The nanobody covers one face of a β-sheet, and the loops around it, on a TfoX N-terminal domain-containing protein from the Terrabacteria group. Exposed hydrophobic and aromatic side chains lie in the middle of this surface, with charged ones around the rim. Every structure and every effect on binding described here is computed by a predictive model, not measured.

Target sequence: MELQALRQHLEEAAEQAAPGVPLSFRAMFGGLAAYAYGQVFASLSDVGLALKLPAQAQAALLEEAGAKRLQYDPGSPPSKQYVVVPEGFLARPEALAPWVKASLEHVAGLPPKARRR

Starting nanobody: QVQLVESGGGSVQAGGSLRLSCAASGNTFSLFAMGWFRQGPGKEREGVASIVLSTGNTYYTDSVKGRFTISQDNAKNTIYLQMNSLKPEDTAMYFCAGTTDTDWFPSPDEDDYYWGRGTQVTVSS

Numbering is sequential along each chain and follows no antibody scheme. At the start, the binder's framework pairs backbone to backbone with target Ala27, Phe29 and Gly30, CDR2 meets target Asp73, and CDR3 lies across the sheet. Each design makes its swaps in the template, meaning the best binder so far, and is compared with it.

The first design is p.Pro106Val/p.Asp111Glu. In CDR3, Pro106 rests against target Ser43 and Tyr82, and Asp111 forms a salt bridge with target Lys113. Where these swaps are made, predicted affinity slips. Val106 keeps the proline's partners, but Glu111 finds no lasting contact, and the binder's Val52 and Phe105 lose touch with target Asp73 and Met28, respectively. The longer acid may be badly placed for the bridge, though the swaps are not separated.

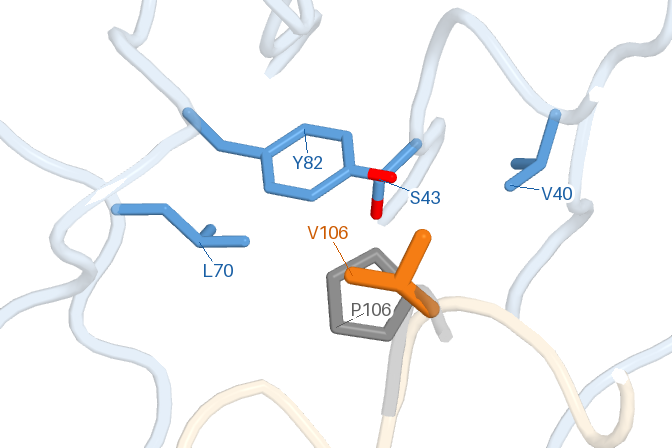
The p.Pro106Val swap near target Val40, Ser43, Leu70 and Tyr82, with the old side chain gray, the new one orange and target residues blue. Throughout, dashed lines are the polar contacts of just the one model drawn; some don't hold up in repeat predictions, and the text doesn't count them.

Next, p.Pro108Ser replaces a CDR3 proline that sits against target Met28, Ala33, Tyr35 and Val40. The takeaway is that predicted binding improves, and this becomes the template. Ser108 only grazes target Met28 and Tyr35, while the binder's Trp104 gains contact with target Asp73. Since the position itself touches less, the benefit may come from removing the proline ring and letting the loop settle differently.

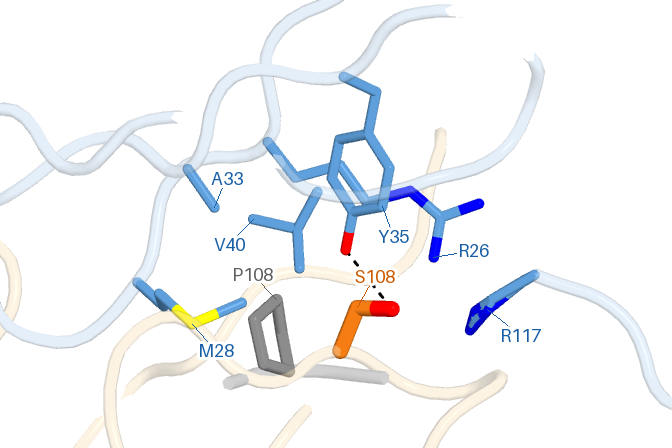
The p.Pro108Ser swap near target Arg26, Met28, Ala33, Tyr35 and Val40.

In p.Phe32Tyr/p.Phe105Leu, two aromatic residues change. Phe32 in CDR1 touches target Ser76, and Phe105 in CDR3 lies against target Met28, Phe29, Gly31 and Tyr72. Introducing the pair sharply lowers predicted affinity. The model cannot place this binder reliably, so its contacts are unknown. Leucine may cover the aromatic patch less well, or the added hydroxyl at 32 may fit poorly.

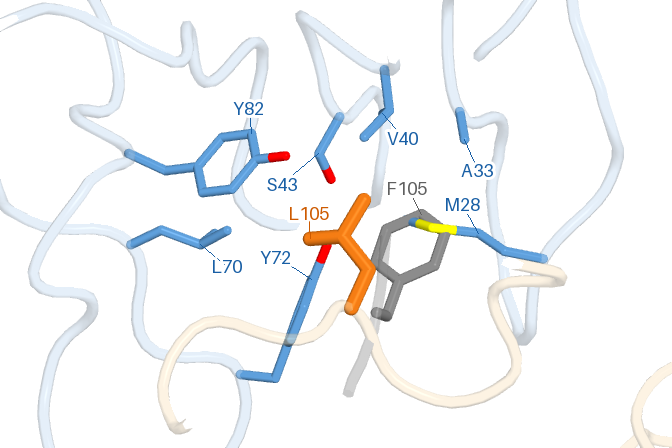
The p.Phe105Leu swap near target Met28, Ser43, Leu70 and Tyr72.

The design p.Ser50Tyr/p.Asp103Phe alters CDR2's Ser50, which touches target Phe29, and CDR3's Asp103, which hydrogen-bonds to target Ser79. Against the template, it loses heavily on predicted affinity. No dependable binding arrangement emerges. A tyrosine could crowd target Phe29, and phenylalanine cannot make the aspartate's hydrogen bond, so either swap could be responsible.

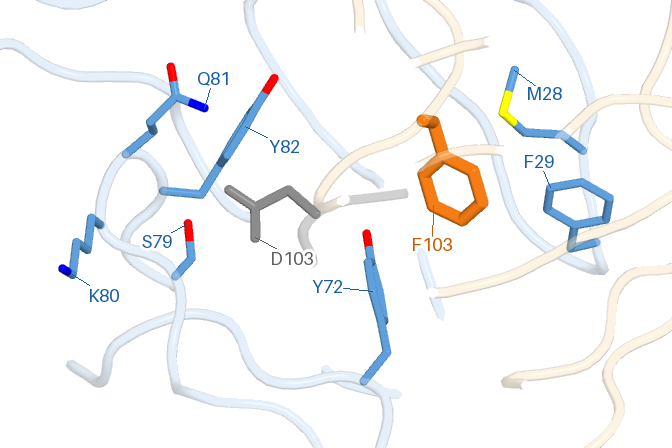
The p.Asp103Phe swap, overlaid on the template's pose, near target Ser79, Lys80, Gln81 and Tyr82.

With p.Glu110Asn, the change falls on a CDR3 glutamate that only brushes target Arg26 and Tyr35. From what the model says, it likely diminishes binding a great deal. The complex becomes too uncertain to read. Such light contacts do not explain the loss, but the negative charge may matter near the target's basic rim, or the swap may alter the loop's shape.

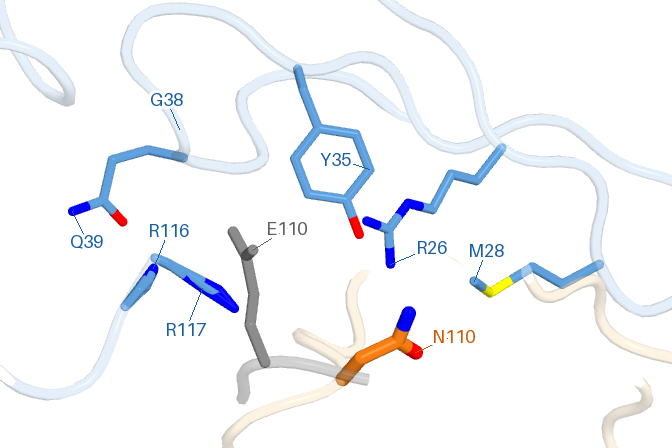
The p.Glu110Asn swap, overlaid on the template's pose, near target Arg26, Tyr35, Arg116 and Arg117.

The pair p.Thr55Ile/p.Pro106Val changes CDR2's Thr55, now hydrogen-bonded to target Asp73, and Pro106, now against target Ala33 and Ser43. Where both swaps are made, predicted affinity falls steeply. The model finds no trustworthy placement. Isoleucine lacks the hydroxyl that serves the target's carboxylate, which is a plausible cause, although valine's part is not isolated.

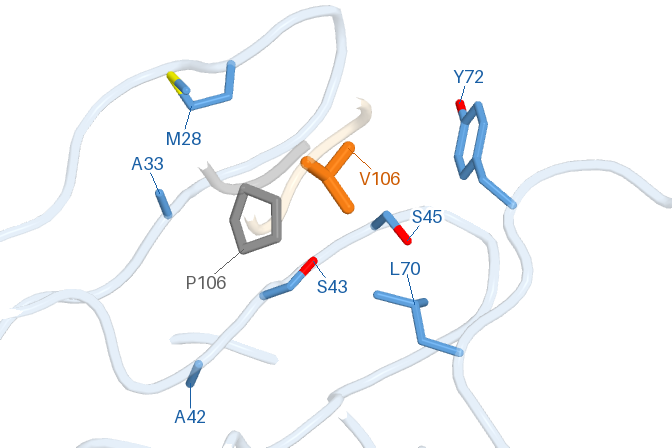
The p.Pro106Val swap near target Met28, Ala33, Ala42 and Ser43.

In p.Val52His/p.Asp103Thr, the residues replaced are CDR2's Val52, which leans on target Asp73, and Asp103, the partner of target Ser79. The takeaway is that predicted binding deteriorates badly. The binder's position is again unresolved. Histidine may be too bulky among the residues gathered around target Asp73, and threonine may not reproduce the carboxylate's hydrogen bond.

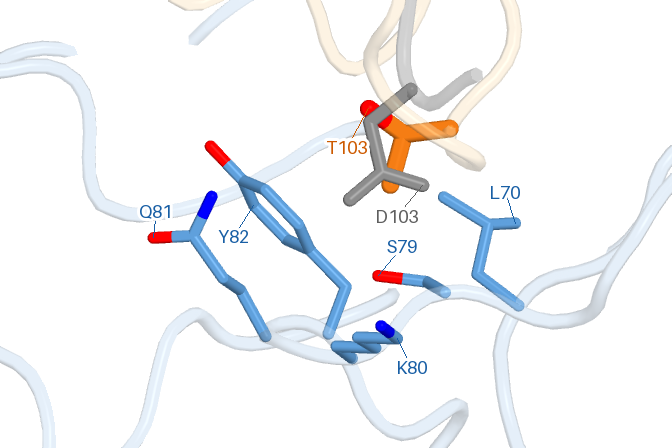
The p.Asp103Thr swap near target Leu70, Ser79, Lys80 and Tyr82.

The design p.Pro106Tyr/p.Glu110Gln revisits Pro106, beside target Ala33 and Ser43, and Glu110, in light contact with target Arg26 and Tyr35. Introducing these swaps lowers predicted affinity. Tyr106 spreads over target Met28, Phe29, Gly31, Ser43 and Tyr72 and hydrogen-bonds to the Phe29 backbone, while Gln110 meets target Met28. However, the binder's Phe105 loses target Met28 and its Trp104 loses target Asp73. The large ring seems to compete with its neighbours for the same surface, and the missing charge at 110 may add to the cost.

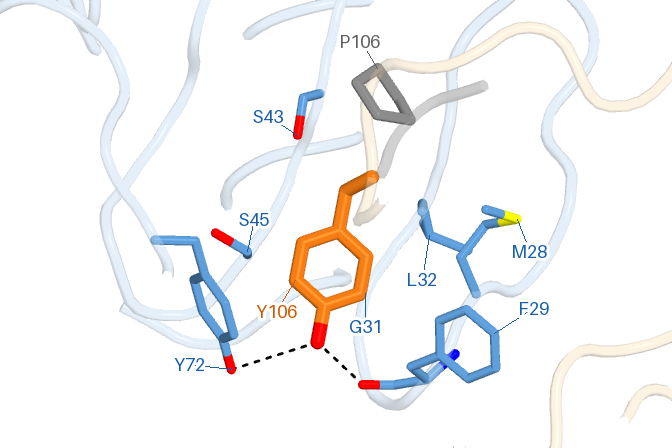
The p.Pro106Tyr swap near target Met28, Phe29, Gly31, Ser43 and Tyr72.

In p.Thr55His/p.Phe105Tyr, the swaps affect Thr55, which donates a hydrogen bond to target Asp73, and Phe105, which covers target Met28, Phe29, Gly31 and Tyr72. Against the template, this variant loses by a wide margin on predicted affinity. Tyr105 gives up Met28, reaches target Ser43 and bonds to the target's Gly31 backbone. His55 touches target Asp73 without a hydrogen bond, and the binder's Asn57 and Tyr59 lose their bonds to it too, as Val52 loses its contact. This unravelling of the CDR2 network probably outweighs the new bond.

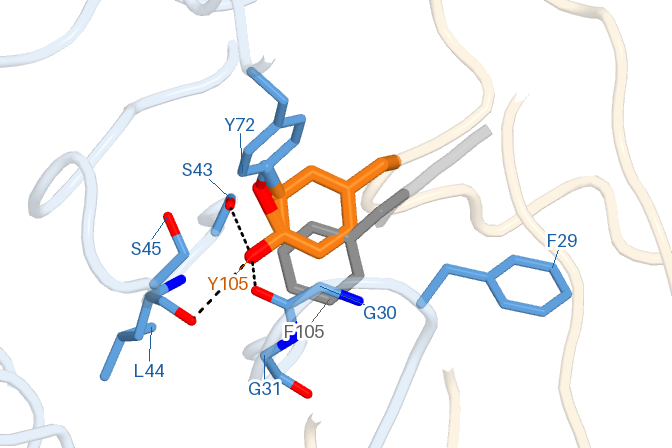
The p.Phe105Tyr swap near target Phe29, Gly31, Ser43 and Tyr72.

The design p.Pro106Met/p.Asp112Tyr replaces Pro106, against target Ala33 and Ser43, and CDR3's Asp112, which forms a salt bridge with target Arg115. From what the model says, it likely weakens binding severely. The predicted docking is too doubtful to interpret. Tyrosine cannot keep the salt bridge, and methionine may be too long for the space over the sheet.

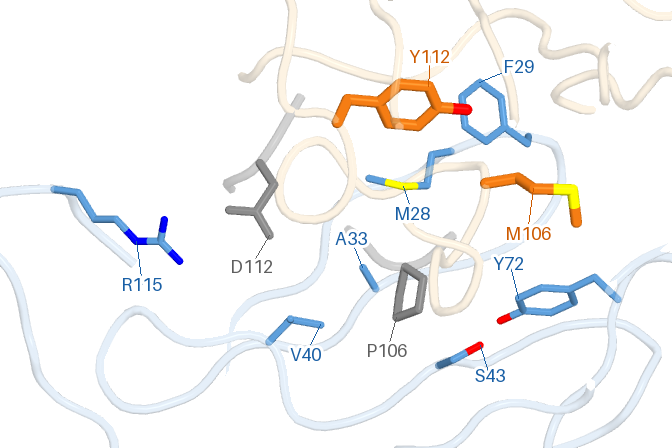
The p.Pro106Met/p.Asp112Tyr swaps, overlaid on the template's pose, near target Met28, Ala33, Ser43 and Arg115.

In p.Pro106Val/p.Asp109Gly, the same proline beside target Ala33 and Ser43 changes along with CDR3's Asp109, which has no stable partner in this template. Where these swaps are made, predicted affinity climbs, and the design becomes the template. Val106 sits against target Ser43 and Tyr82, Gly109 skims target Tyr35, and the binder's Phe105 lets go of target Met28. Glycine may help the loop turn at little cost in contacts. Valine also appears in two weaker designs, so it looks compatible with the site without being a demonstrated gain by itself.

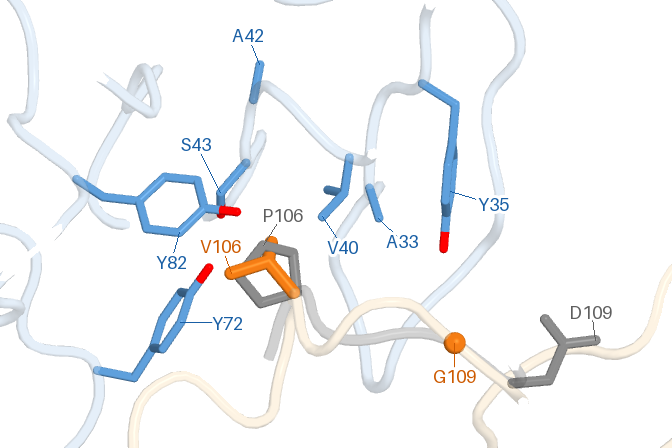
The p.Pro106Val/p.Asp109Gly swaps near target Tyr35, Val40, Ser43 and Tyr82.

Next comes p.Phe105Arg/p.Glu110Asp. Phe105 now lies against target Phe29 and Tyr72, and Glu110 forms a salt bridge with target Arg115. The takeaway is that predicted binding improves, so both swaps pass into the template. Arg105 keeps both aromatic partners, hydrogen-bonds to the target's Phe29 backbone and adds a salt bridge with target Asp46. Asp110 keeps the charge but has no consistent contact. Elsewhere, the binder's Phe32 gains target Gly75 and Thr102 gains target Ser76, while Asp103 leaves target Tyr82. Arginine is the likelier contributor, since it can lie along aromatic rings and still reach an acid, but it is not tested alone.

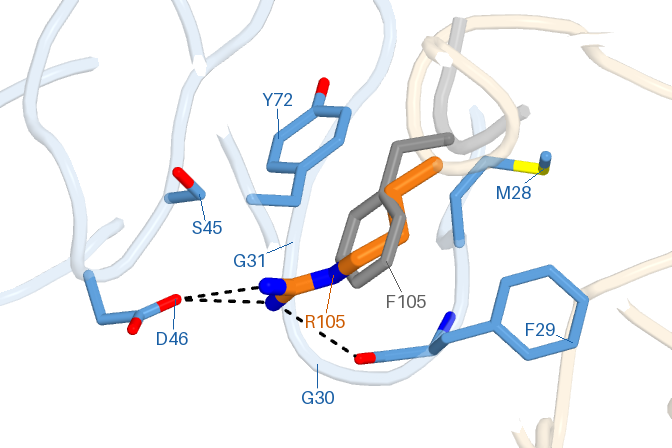
The p.Phe105Arg swap near target Phe29, Asp46 and Tyr72.

The pair p.Tyr59Trp/p.Tyr113Leu changes two binder tyrosines. Tyr59 in CDR2 hydrogen-bonds to target Asp73 and the target's Tyr72 backbone, while Tyr113 in CDR3 lightly touches target Met28 and Phe29. Introducing them greatly lowers predicted affinity. The binder shifts, with Trp59 moving onto target Phe29 and Gly30 and the Leu113 backbone bonding to target Arg116. CDR3 picks up other contacts, but the framework's Glu46 and Gly47 lose their hold on target Ala27, and Phe32 leaves target Gly75. The Tyr59 hydroxyl may therefore help fix the binder's orientation.

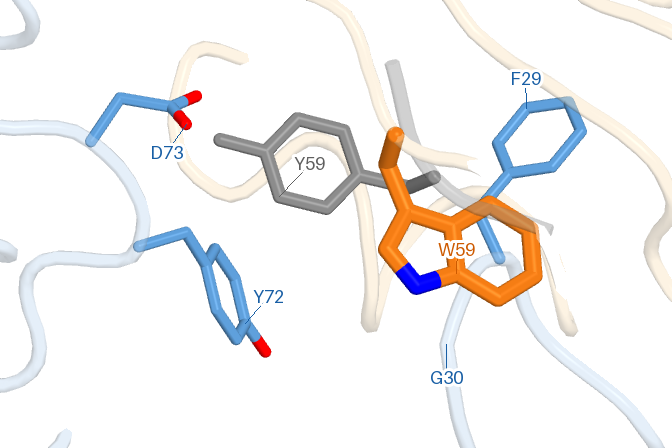
The p.Tyr59Trp swap near target Phe29, Gly30, Tyr72 and Asp73.

With p.Ser107Gln, the swap is at a CDR3 serine that just grazes target Met28. Against the template, this variant roughly ties on predicted affinity, and it is not carried forward. Gln107 comes near target Met28, Val40, Gln81, Tyr82 and Lys113 but engages none firmly. There appears to be room here for a longer polar side chain, with little reward.

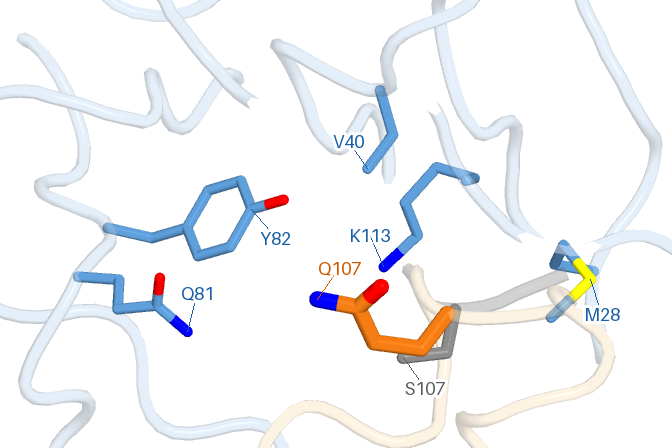
The p.Ser107Gln swap near target Met28, Val40, Gln81, Tyr82 and Lys113.

The design p.Phe32Ser/p.Asp110Trp replaces Phe32, which rests on target Gly75 and Ser76, and Asp110, which has no regular partner. From what the model says, it likely diminishes binding substantially. Ser32 holds no lasting contact, while Trp110 settles against target Arg26 and Met28. The binder's Glu46, Tyr59 and Thr102 lose their packing against target Ala27, Asp73 and Ser76, respectively. The new tryptophan contacts seem unable to repay the loss of a ring on the target's loop and an acid near its basic rim.

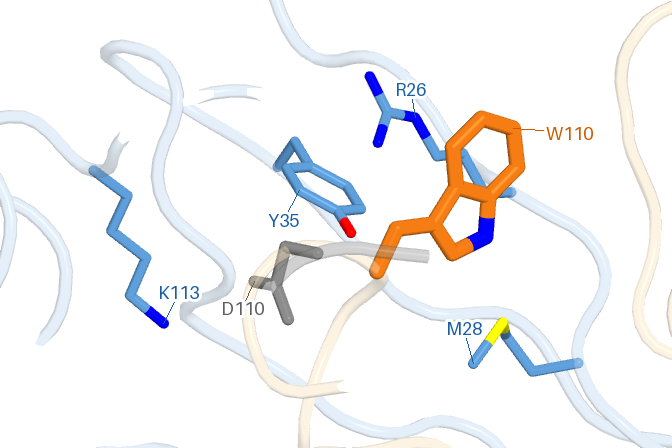
The p.Asp110Trp swap near target Arg26, Met28, Tyr35 and Lys113.

In p.Arg105Tyr/p.Asp111Ile, the residues replaced are Arg105, engaged with target Phe29, Asp46 and Tyr72, and Asp111, whose backbone bonds to target Arg116. Where these swaps are made, predicted affinity drops sharply. Tyr105 retains only target Tyr72, and Ile111 merely brushes target Lys113. The binder's Tyr59 trades its bond to the target's Tyr72 backbone for packing, Thr55 loses its bond to target Asp73, and Phe32 leaves target Gly75. Losing arginine's polar contacts is a likely cause, perhaps compounded by removing another acid.

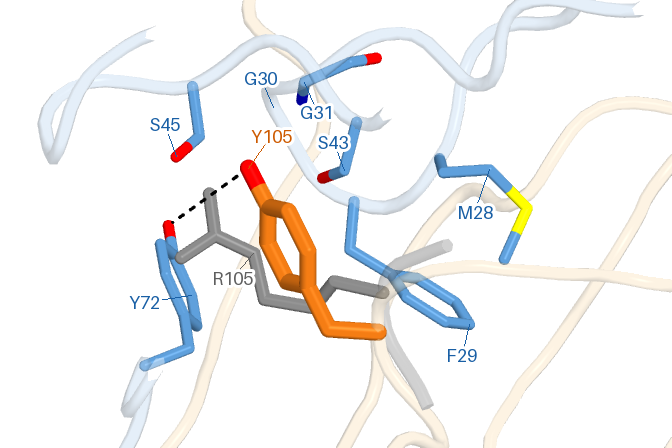
The p.Arg105Tyr swap near target Phe29, Gly31, Ser45 and Tyr72.

The best design overall is p.Phe105Arg/p.Pro106Val/p.Pro108Ser/p.Asp109Gly/p.Glu110Asp, with all its swaps in CDR3. It is predicted to bind far better than the starting nanobody, and the model is confident in its interface.

Final nanobody: QVQLVESGGGSVQAGGSLRLSCAASGNTFSLFAMGWFRQGPGKEREGVASIVLSTGNTYYTDSVKGRFTISQDNAKNTIYLQMNSLKPEDTAMYFCAGTTDTDWRVSSGDDDYYWGRGTQVTVSS

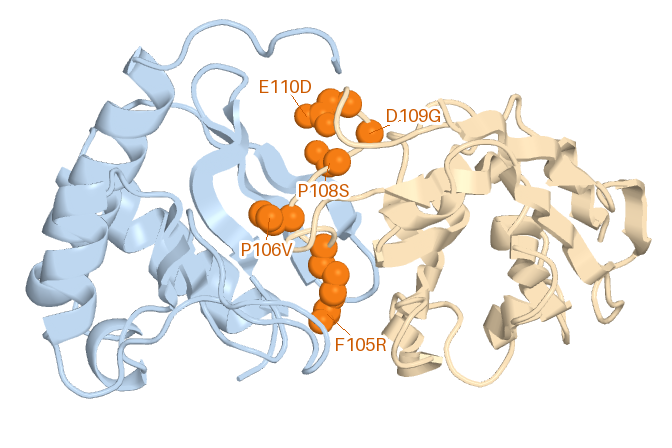
The final complex, with the target pale blue, the binder pale orange and the side chains that differ from the start as orange spheres.

The predictions favor a binder that grips the target's Ala27 to Gly30 stretch through the backbone of framework Gly47 and Tyr60, with Phe37 and Trp104 against target Phe29 and Glu44 paired with target Arg26. Target Asp73 is best served by hydrogen bonds from Thr55, Asn57 and Tyr59, with a compact Val52 alongside. Further along that target loop, the preferred partners are Phe32 against Gly75 and Ser76, and Asp103 bonded to Ser79.

Over the sheet, the predictions favor arginine at binder position 105, where it joins target Phe29, Tyr72 and Asp46, and a compact hydrophobic residue such as valine at 106. Small residues suit 108 and 109, and in the final model Ser108 hydrogen-bonds to target Arg26 and Tyr35. Acids are favored at 110 to 112, near the target's basic tail, where Asp112 ends up paired with Lys113.

The changes to avoid are extra bulk at 106, disruption of the residues around target Asp73, and removal of the acids at 103 or 110 to 112. Most of this evidence comes from paired swaps, so it is firmer for combinations than for single positions, and added contacts do not by themselves mean better predicted binding.